# Side-chain replacements in an antibody against an XRE family regulator

The surface this antibody covers is made of two helical stretches and a short loop. One helix presents a glutamate, a threonine and a histidine, and leads into the loop at a glycine. The other presents small and branched nonpolar side chains among charged ones. The target is an XRE family transcriptional regulator from Bacillales, possibly just one domain of it, and the binder is an antibody Fv.

Target sequence: MSNIVEEHRKKLEKSQEEIATHLGISRQHYNAIENNRSKPSVELAKALAEVLGISWTIFFDNEVNT

Starting binder: VH: EVQLVQSGAEVKKPGSSVKVSCKASGGTLSKHWINWVRQAPGQGLEWMGGILPKYGLINYAQKFQGRVTITADESTSTAYMELSSLRSEDTAVYFCARALEYSFAVLDIWGQGTMVTVSS VL: QSVLTQPPSASGTPGLRVTISCSGSSSNIGDEGVNWYQHLPGTAPKLLIHSDNKRPSGVPDRFSGSKSGTSASLAISGLQSEDEADYYCAAFDDDDVSIVFGGGTKLTVL

Modelled complex:
């Protein structure tokens, strides 16, 4: 299954560190979100969605239930 | 040109609260982290917390967690920092600073500072 | 107590070069961009360098920055009397999700 969050980050040519720093979270926290190990808050999900050009609801997909 | 203008100096008693404002002119705060940094007399710079107003994302320094409240009003382009349960050690100059767009920590525009004196 | 370590003072001769060091850890300088601020007491701090070595518009090119591992350096060439100020390094700290500063270096121009 493709990781749409990772795909969009890579299209922007941004590292996980660059995204995490922009949003004021740790790289470890971002990595957990990108790899479906952690669910962001709604506020963080909306901020990520704008940066990545995706729907914020992707972080709450029924395939990932945290 | 964007400038940050802070509220005036305050003299406070121990145990009270202070709320400092930081108004942007010539620009917006919405997509910028607005950070608060203080400097006690004879000391260095100390980060207290910040807000990204568009999304309401807030980070607090662990030292101030529970005593500091940071807010923003996008309609007035104004950020606020409230520090409660004041002690003499809280005597300092308090700065607001705007980070570069798409940055949390690169503070490119600073307010003039607000002196807060806590004395009995 | 500052998270990043700077010498408390430095001095330099007009026209010559001075460097100011900053030491941190893998959770901040090691993984994050280093920023430098000039602070003249009684005024607002001013951004001199960000992202290790980048100068904002209006900062003279005699200010330069570098980083190696968990250490960073600010260099000021062609030292001038108006460079007498306090200088702070800063970085994002990934472990604490915070901005950390050095203790500051008071630069005297002799």
């Amino acid at each position: 299954m493709s990781n749409i969050v990772e795909e969009h980050r890579k299209k922007l040519e941004k590292s996980q560190e660059e995204i995490a720093t922009h949003l004021g979270i740790s790289r470890q926290h971002y990595n957990a979100i990108e790899n479906n190990r952690s669910k962001p808050s709604v506020e963080l999900a909306k901020a990520l969605a704008e940066v990545l050009g995706i729907s914020w609801t992707i972080f709450f997909d029924n395939e990932v239930n945290t | 040109e964007v400038q940050l203008v802070q509220s005036g100096a305050e003299v406070k008693k121990p145990g009270s609260s202070v709320k400092v404002s930081c108004k942007a002119s010539g620009g917006t705060l919405s997509k910028h982290w607005i950070n608060w940094v203080r400097q006690a007399p004879g000391q260095g710079l100390e980060w207290m917390g910040g807000i990204l107003p568009k999304y309401g994302l807030i980070n607090y320094a662990q030292k101030f967690q529970g005593r500091v409240t940071i807010t923003a009003d996008e309609s007035t382009s104004t950020a606020y920092m409230e520090l409660s349960s004041l002690r003499s050690e809280d005597t300092a100059v308090y700065f607001c600073a705007r980070a570069l767009e798409y940055s949390f920590a690169v503070l490119d525009i600073w307010g003039q500072g607000t002196m807060v004196t806590v004395s009995s | 107590q500052s998270v990043l370590t700077q010498p408390p003072s430095a001095s330099g001769t007009p026209g010559l070069r001075v460097t100011i060091s900053c030491s941190g850890s893998s959770s901040n300088i090691g993984d994050e961009g280093v920023n430098w601020y000039q602070h003249l007491p009684g005024t607002a701090p001013k951004l001199l360098i960000h992202s290790d070595n980048k100068r904002p518009s209006g900062v003279p090119d005699r200010f330069s920055g570098s980083k190696s591992g968990t250490s960073a350096s600010l260099a000021i060439s062609g030292l001038q009397s108006e460079d007498e100020a306090d200088y702070y390094c800063a970085a994002f700290d990934d472990d604490d999700v915070s901005i950390v500063f050095g203790g500051g270096t008071k630069l005297t121009v002799l």

None of these antibodies has been made or tested; all structures and effects on binding are computed. Binder residues carry H: for the heavy chain or L: for the light chain, and target residues have no prefix. Numbering runs sequentially along each chain.

In the starting model, CDR-H2 lies along the helix from E43 to E50, with H:K31 of CDR-H1 also reaching E50. CDR-H3 covers T21, H22 and G24, while the light chain meets T21 and the stretch from I25 to R27. Each mutant is built on the running best and compared with it, beginning with the starting binder.

## H:Y102L and H:F104T

Together, H:Y102L and H:F104T likely leave complex formation about the same. At position 102 of CDR-H3, leucine rests against H22 as tyrosine does and keeps the hydrogen bond from its own backbone. Nearby, the H:F104 ring covers T21 and G24, whereas threonine hydrogen-bonds to the T21 backbone instead. A neutral result can mean two harmless replacements or two that cancel. Neither is kept.

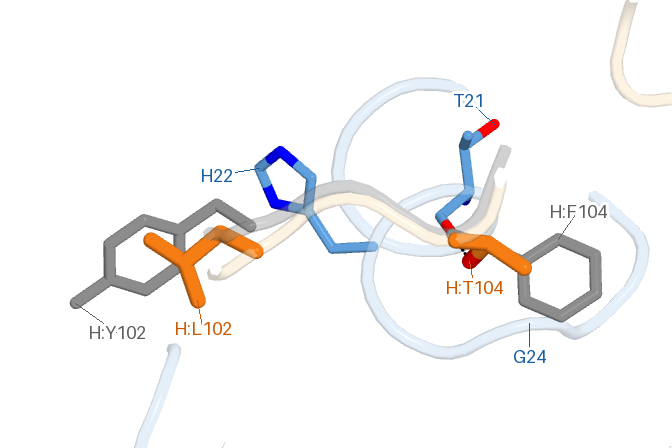
H:F104T and H:Y102L beside T21, H22 and G24, with old side chains in gray, new ones in orange and target residues in blue. The close-ups each come from a single predicted structure, whose polar contacts are dashed; the discussion ignores those that don't recur across predictions.

## H:Y55V and H:Y102R

The pairing of H:Y55V with H:Y102R seems, in the prediction, to hurt binding. H:Y55 in CDR-H2 lies across K46, A47 and E50 and hydrogen-bonds to E50. Valine has neither that reach nor a hydroxyl, and arginine at H:102 brings a charge to a position that leans on H22. The mutant cannot be placed reliably on the target, so its contacts are unknown, and either replacement could be responsible. Both are dropped.

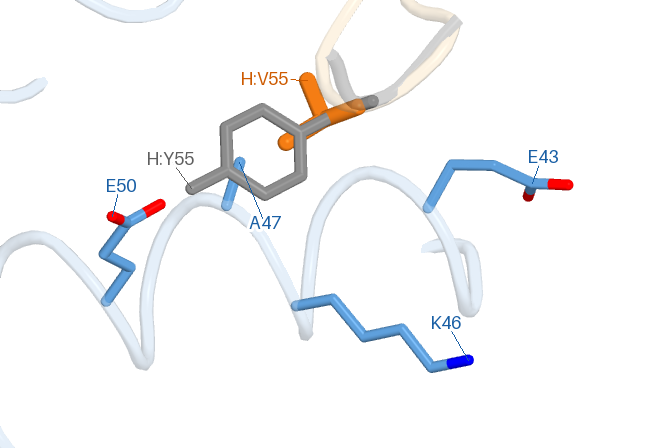
H:Y55V near E43, K46, A47 and E50, with the mutant laid onto the earlier design's pose.

## H:S103Q and L:D94T

With H:S103Q and L:D94T, the predicted interaction is undermined. H:S103 in CDR-H3 only grazes H22, but L:D94 in CDR-L3 sits against S26 and R27 and hydrogen-bonds to the R27 backbone. Threonine may be a poor substitute for that carboxylate, or the longer glutamine may fit badly. No dependable model of the complex emerges to settle the matter, and the starting binder stays.

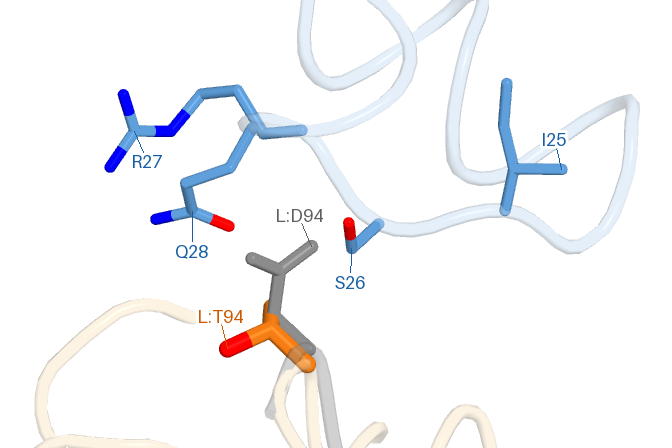
L:D94T with target residues I25, S26, R27 and Q28.

## L:D94F

On its own, L:D94F likely disfavors complex formation. The binding arrangement is again uncertain, but this time a single replacement accounts for the loss. A phenyl ring is bulky and cannot accept a backbone hydrogen bond as aspartate can, which suggests that the site by S26 and R27 needs a small polar partner. The aspartate stays.

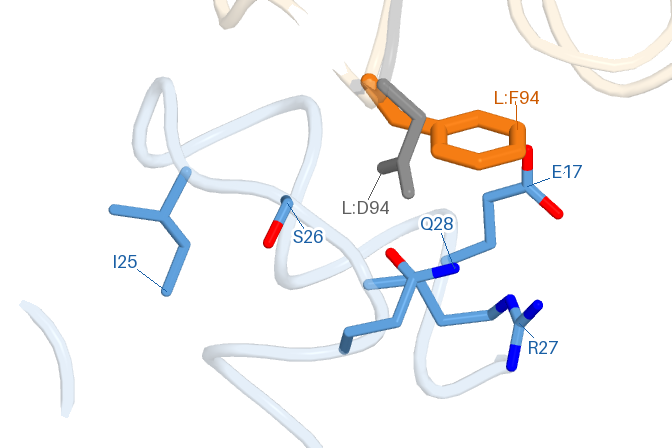
L:D94F among E17, I25, S26, R27 and Q28.

## H:Y102L

Taken alone, H:Y102L is predicted to help binding. Leucine still lies against H22, although the backbone hydrogen bond is gone, so the contacts do not explain the gain. A flexible aliphatic side chain may simply fit here better than a ring. Since the same replacement is neutral alongside H:F104T, that threonine probably cancels the benefit. This mutant becomes the running best.

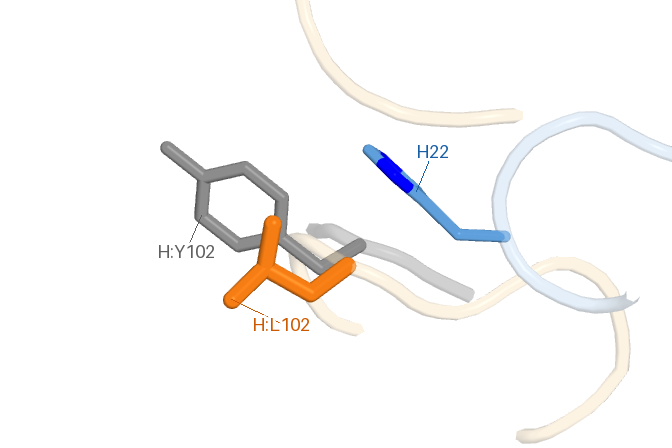
H:Y102L next to H22.

## H:S103P and L:E32Q

Due to H:S103P and L:E32Q, the modelled interaction is weakened. L:E32 in CDR-L1 hydrogen-bonds to T21 but also presses against E17, bringing negative charges together. Glutamine removes that repulsion, yet only skims either residue. Proline at H:103 makes no lasting contact and restricts the loop backbone, while H:E101 gains a backbone hydrogen bond to H22. Relieving the charge is evidently not enough in this combination, which is set aside.

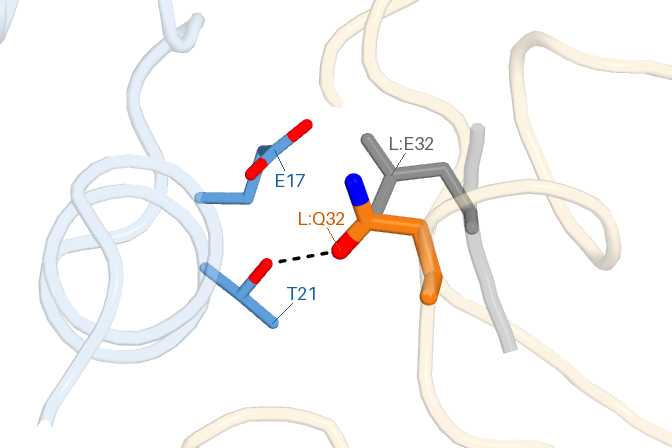
L:E32Q beside E17 and T21.

## H:L57I and L:D94L

Combining H:L57I with L:D94L likely disfavors complex formation strongly. H:L57 in CDR-H2 nestles against E43 and L44, and isoleucine moves its branch closer to the backbone. Leucine at L:94 removes the carboxylate facing the R27 backbone. The model finds no trustworthy placement for this mutant. The loss fits the earlier results at L:94, but the isoleucine's share is unknown. Neither is carried forward.

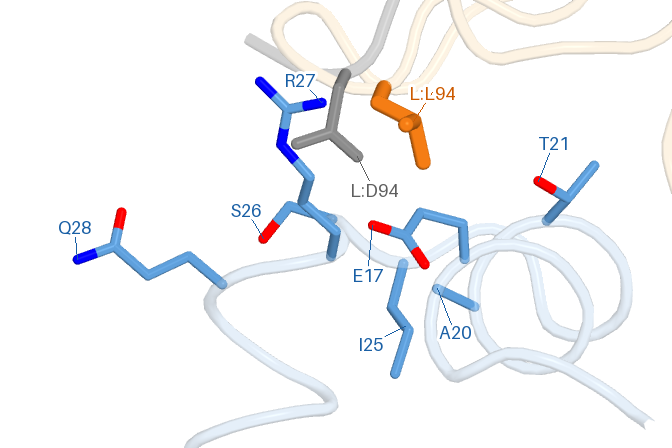
L:D94L with E17, A20, T21, I25, S26, R27 and Q28.

## H:S103N and L:E32T

H:S103N together with L:E32T appears to help predicted binding a great deal. Asparagine settles against H22, which serine hardly reaches. Threonine gives up the hydrogen bond to T21 but stays against E17 without a like charge. Meanwhile H:L102 moves from H22 to E50 and V51, and H:K31 lies closer against E50.

The gain plausibly reflects both a better seated CDR-H3 and less repulsion, though neither replacement can be credited separately. Both enter the running best, joining H:Y102L.

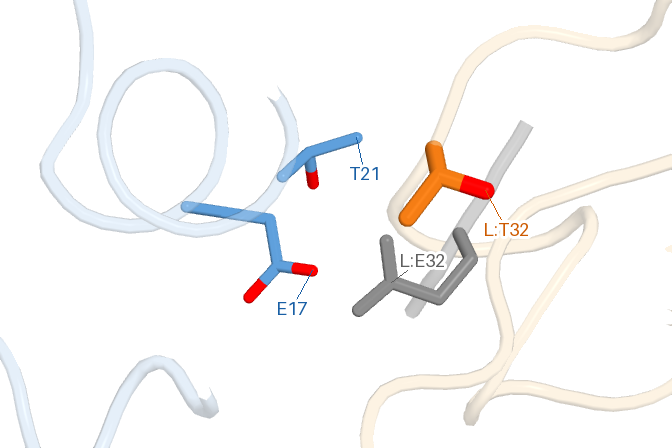
L:E32T beside E17 and T21.

## H:N59L and L:D31K

With H:N59L and L:D31K, the computed interaction is severely undermined. H:N59 in CDR-H2 hydrogen-bonds to the backbone of G24, whereas leucine can only lean on that glycine. Lysine at L:31 in CDR-L1 looks like a natural partner for E17, but it has less contact there than the aspartate does and forms no salt bridge. L:T32 also loses E17, while L:D94 shifts away from E17 and onto R27. The lost hydrogen bond and the looser hold on E17 may both contribute, and the pair is discarded.

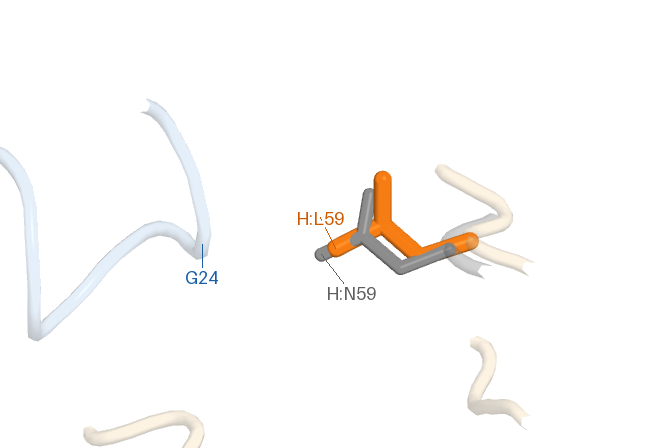
H:N59L next to G24.

## H:L57P

H:L57P likely carries a large penalty for complex formation. Proline lacks the reach of leucine toward E43 and L44, and its ring constrains the CDR-H2 backbone. Either effect could matter, but the docking is too uncertain to say which. Leucine is retained.

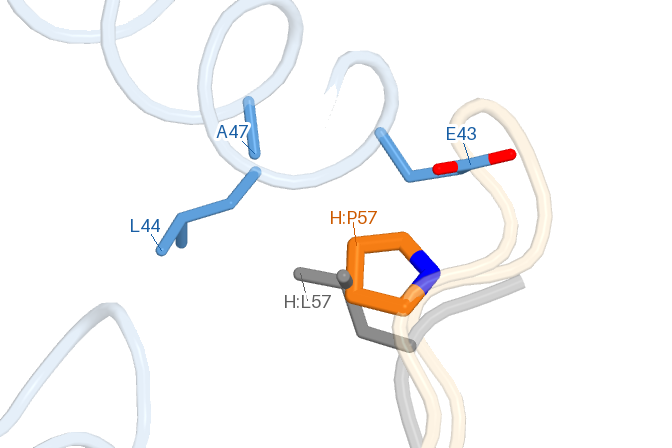
H:L57P with E43, L44 and A47.

## H:L57F

H:L57F seems to hurt binding in the model. The ring keeps E43 and L44 and adds L23 and A47, while H:W33, H:Y55 and H:L102 pick up contacts with G24, L23 and H22, respectively. However, H:K31 loses both its packing and its salt bridge with E50, and H:Y55 leaves K46. The larger side chain apparently shifts its neighbors, showing how extra contact at one spot can cost useful interactions elsewhere. The running best is unchanged.

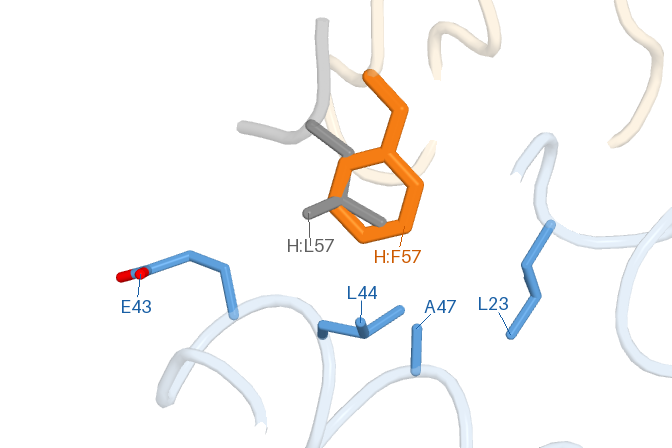
H:L57F among L23, E43, L44 and A47.

## H:L102M

Due to H:L102M, the predicted interaction is reinforced. Leucine lies against E50 and V51, whereas methionine lies against A47 and V51. Its longer, unbranched chain thus exchanges a charged neighbor for a nonpolar one, probably a better match for a hydrophobic side chain. This mutant becomes the running best.

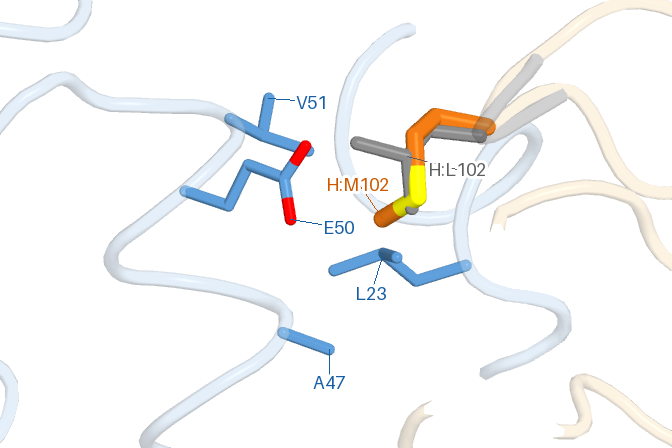
H:L102M with L23, A47, E50 and V51.

## H:L57P with methionine at H:102

On this background, H:L57P likely disfavors complex formation sharply, as it does with leucine at H:102. Once more, no reliable bound arrangement is found. The methionine apparently cannot make up for lost packing on E43 and L44 or for a distorted CDR-H2, and H:L57 stays.

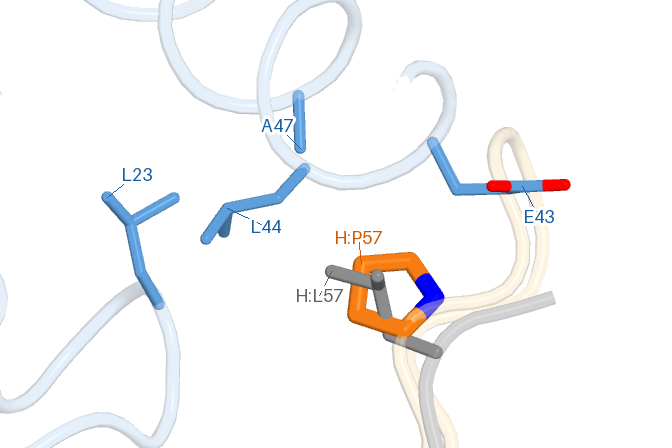
H:L57P with L23, E43, L44 and A47.

## H:V106T

H:V106T seems not to matter for predicted binding. Neither valine nor the similarly shaped threonine makes sustained contact with the target from this CDR-H3 position, so the new hydroxyl has no partner across the interface. Valine is kept.

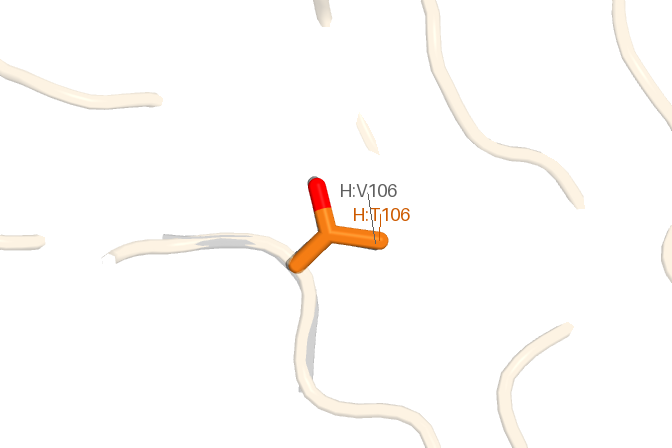
H:V106T, with no target residue near enough to be drawn.

## L:D94E

With L:D94E, the modelled interaction is undermined. Glutamate remains against S26 and, like the aspartate, uncomfortably close to E17, but it loses the hydrogen bond to the R27 backbone. L:F92 gains contact with I25 and H:E101 moves away from the like charge of E50, yet H:M102 loses A47 and V51. Charge alone is therefore not sufficient at L:94, where the shorter reach of aspartate appears to matter. The replacement is not kept.

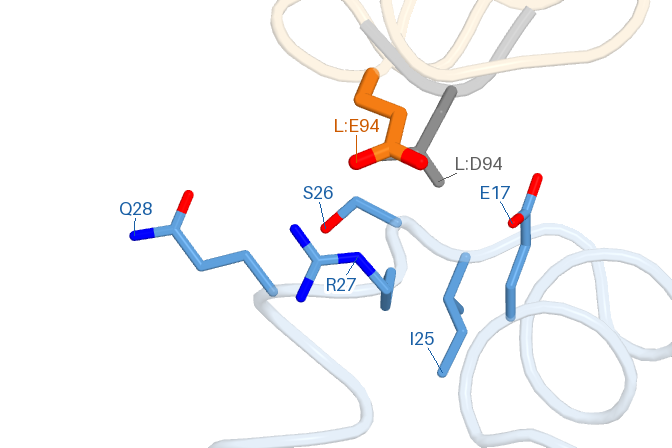
L:D94E among E17, I25, S26, R27 and Q28.

## The resulting binder

The best design overall is the mutant that introduces H:L102M. Relative to the start it carries H:Y102M, H:S103N and L:E32T. It is predicted to bind far better than the starting binder, and its interface is modelled with confidence.

Final binder: VH: EVQLVQSGAEVKKPGSSVKVSCKASGGTLSKHWINWVRQAPGQGLEWMGGILPKYGLINYAQKFQGRVTITADESTSTAYMELSSLRSEDTAVYFCARALEMNFAVLDIWGQGTMVTVSS VL: QSVLTQPPSASGTPGLRVTISCSGSSSNIGDTGVNWYQHLPGTAPKLLIHSDNKRPSGVPDRFSGSKSGTSASLAISGLQSEDEADYYCAAFDDDDVSIVFGGGTKLTVL

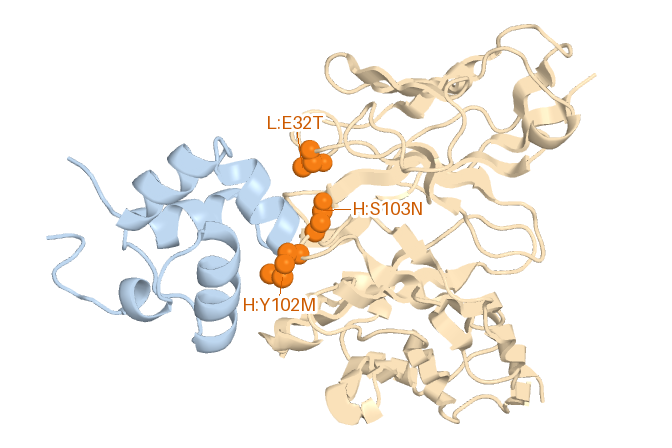
The whole final complex, with the target in pale blue, the binder in pale orange and side chains that differ from the start as orange spheres.

## What this target wants from a binder

On the helix from E43 to V51, the predictions favor fitted nonpolar side chains: leucine at H:57 against E43 and L44, and flexible methionine at H:102 against A47 and V51. H:Y55 spans K46, A47 and E50, while H:K31 and H:K54 supply positive charge for E50, although none of these is tested alone.

From H22 to R27, the models favor hydrogen bonds to the target's backbone, supplied by H:W33 at H22, H:N59 at G24 and the short carboxylate of L:D94 at R27. H:F104 and L:F92 cover G24 with aromatic rings, and L:V97 rests on I25 and S26. Asparagine at H:103 against H22 and small, neutral threonine at L:32 against E17 are favored as a pair.

The predictions argue against proline or an aromatic ring at H:57, and against giving up L:D94, even for glutamate. Replacing H:Y55, H:N59 or H:F104 also looks risky, on the weaker evidence of paired replacements. Added contact or an opposite charge nearby is no guarantee of a predicted gain, especially if existing interactions are disturbed.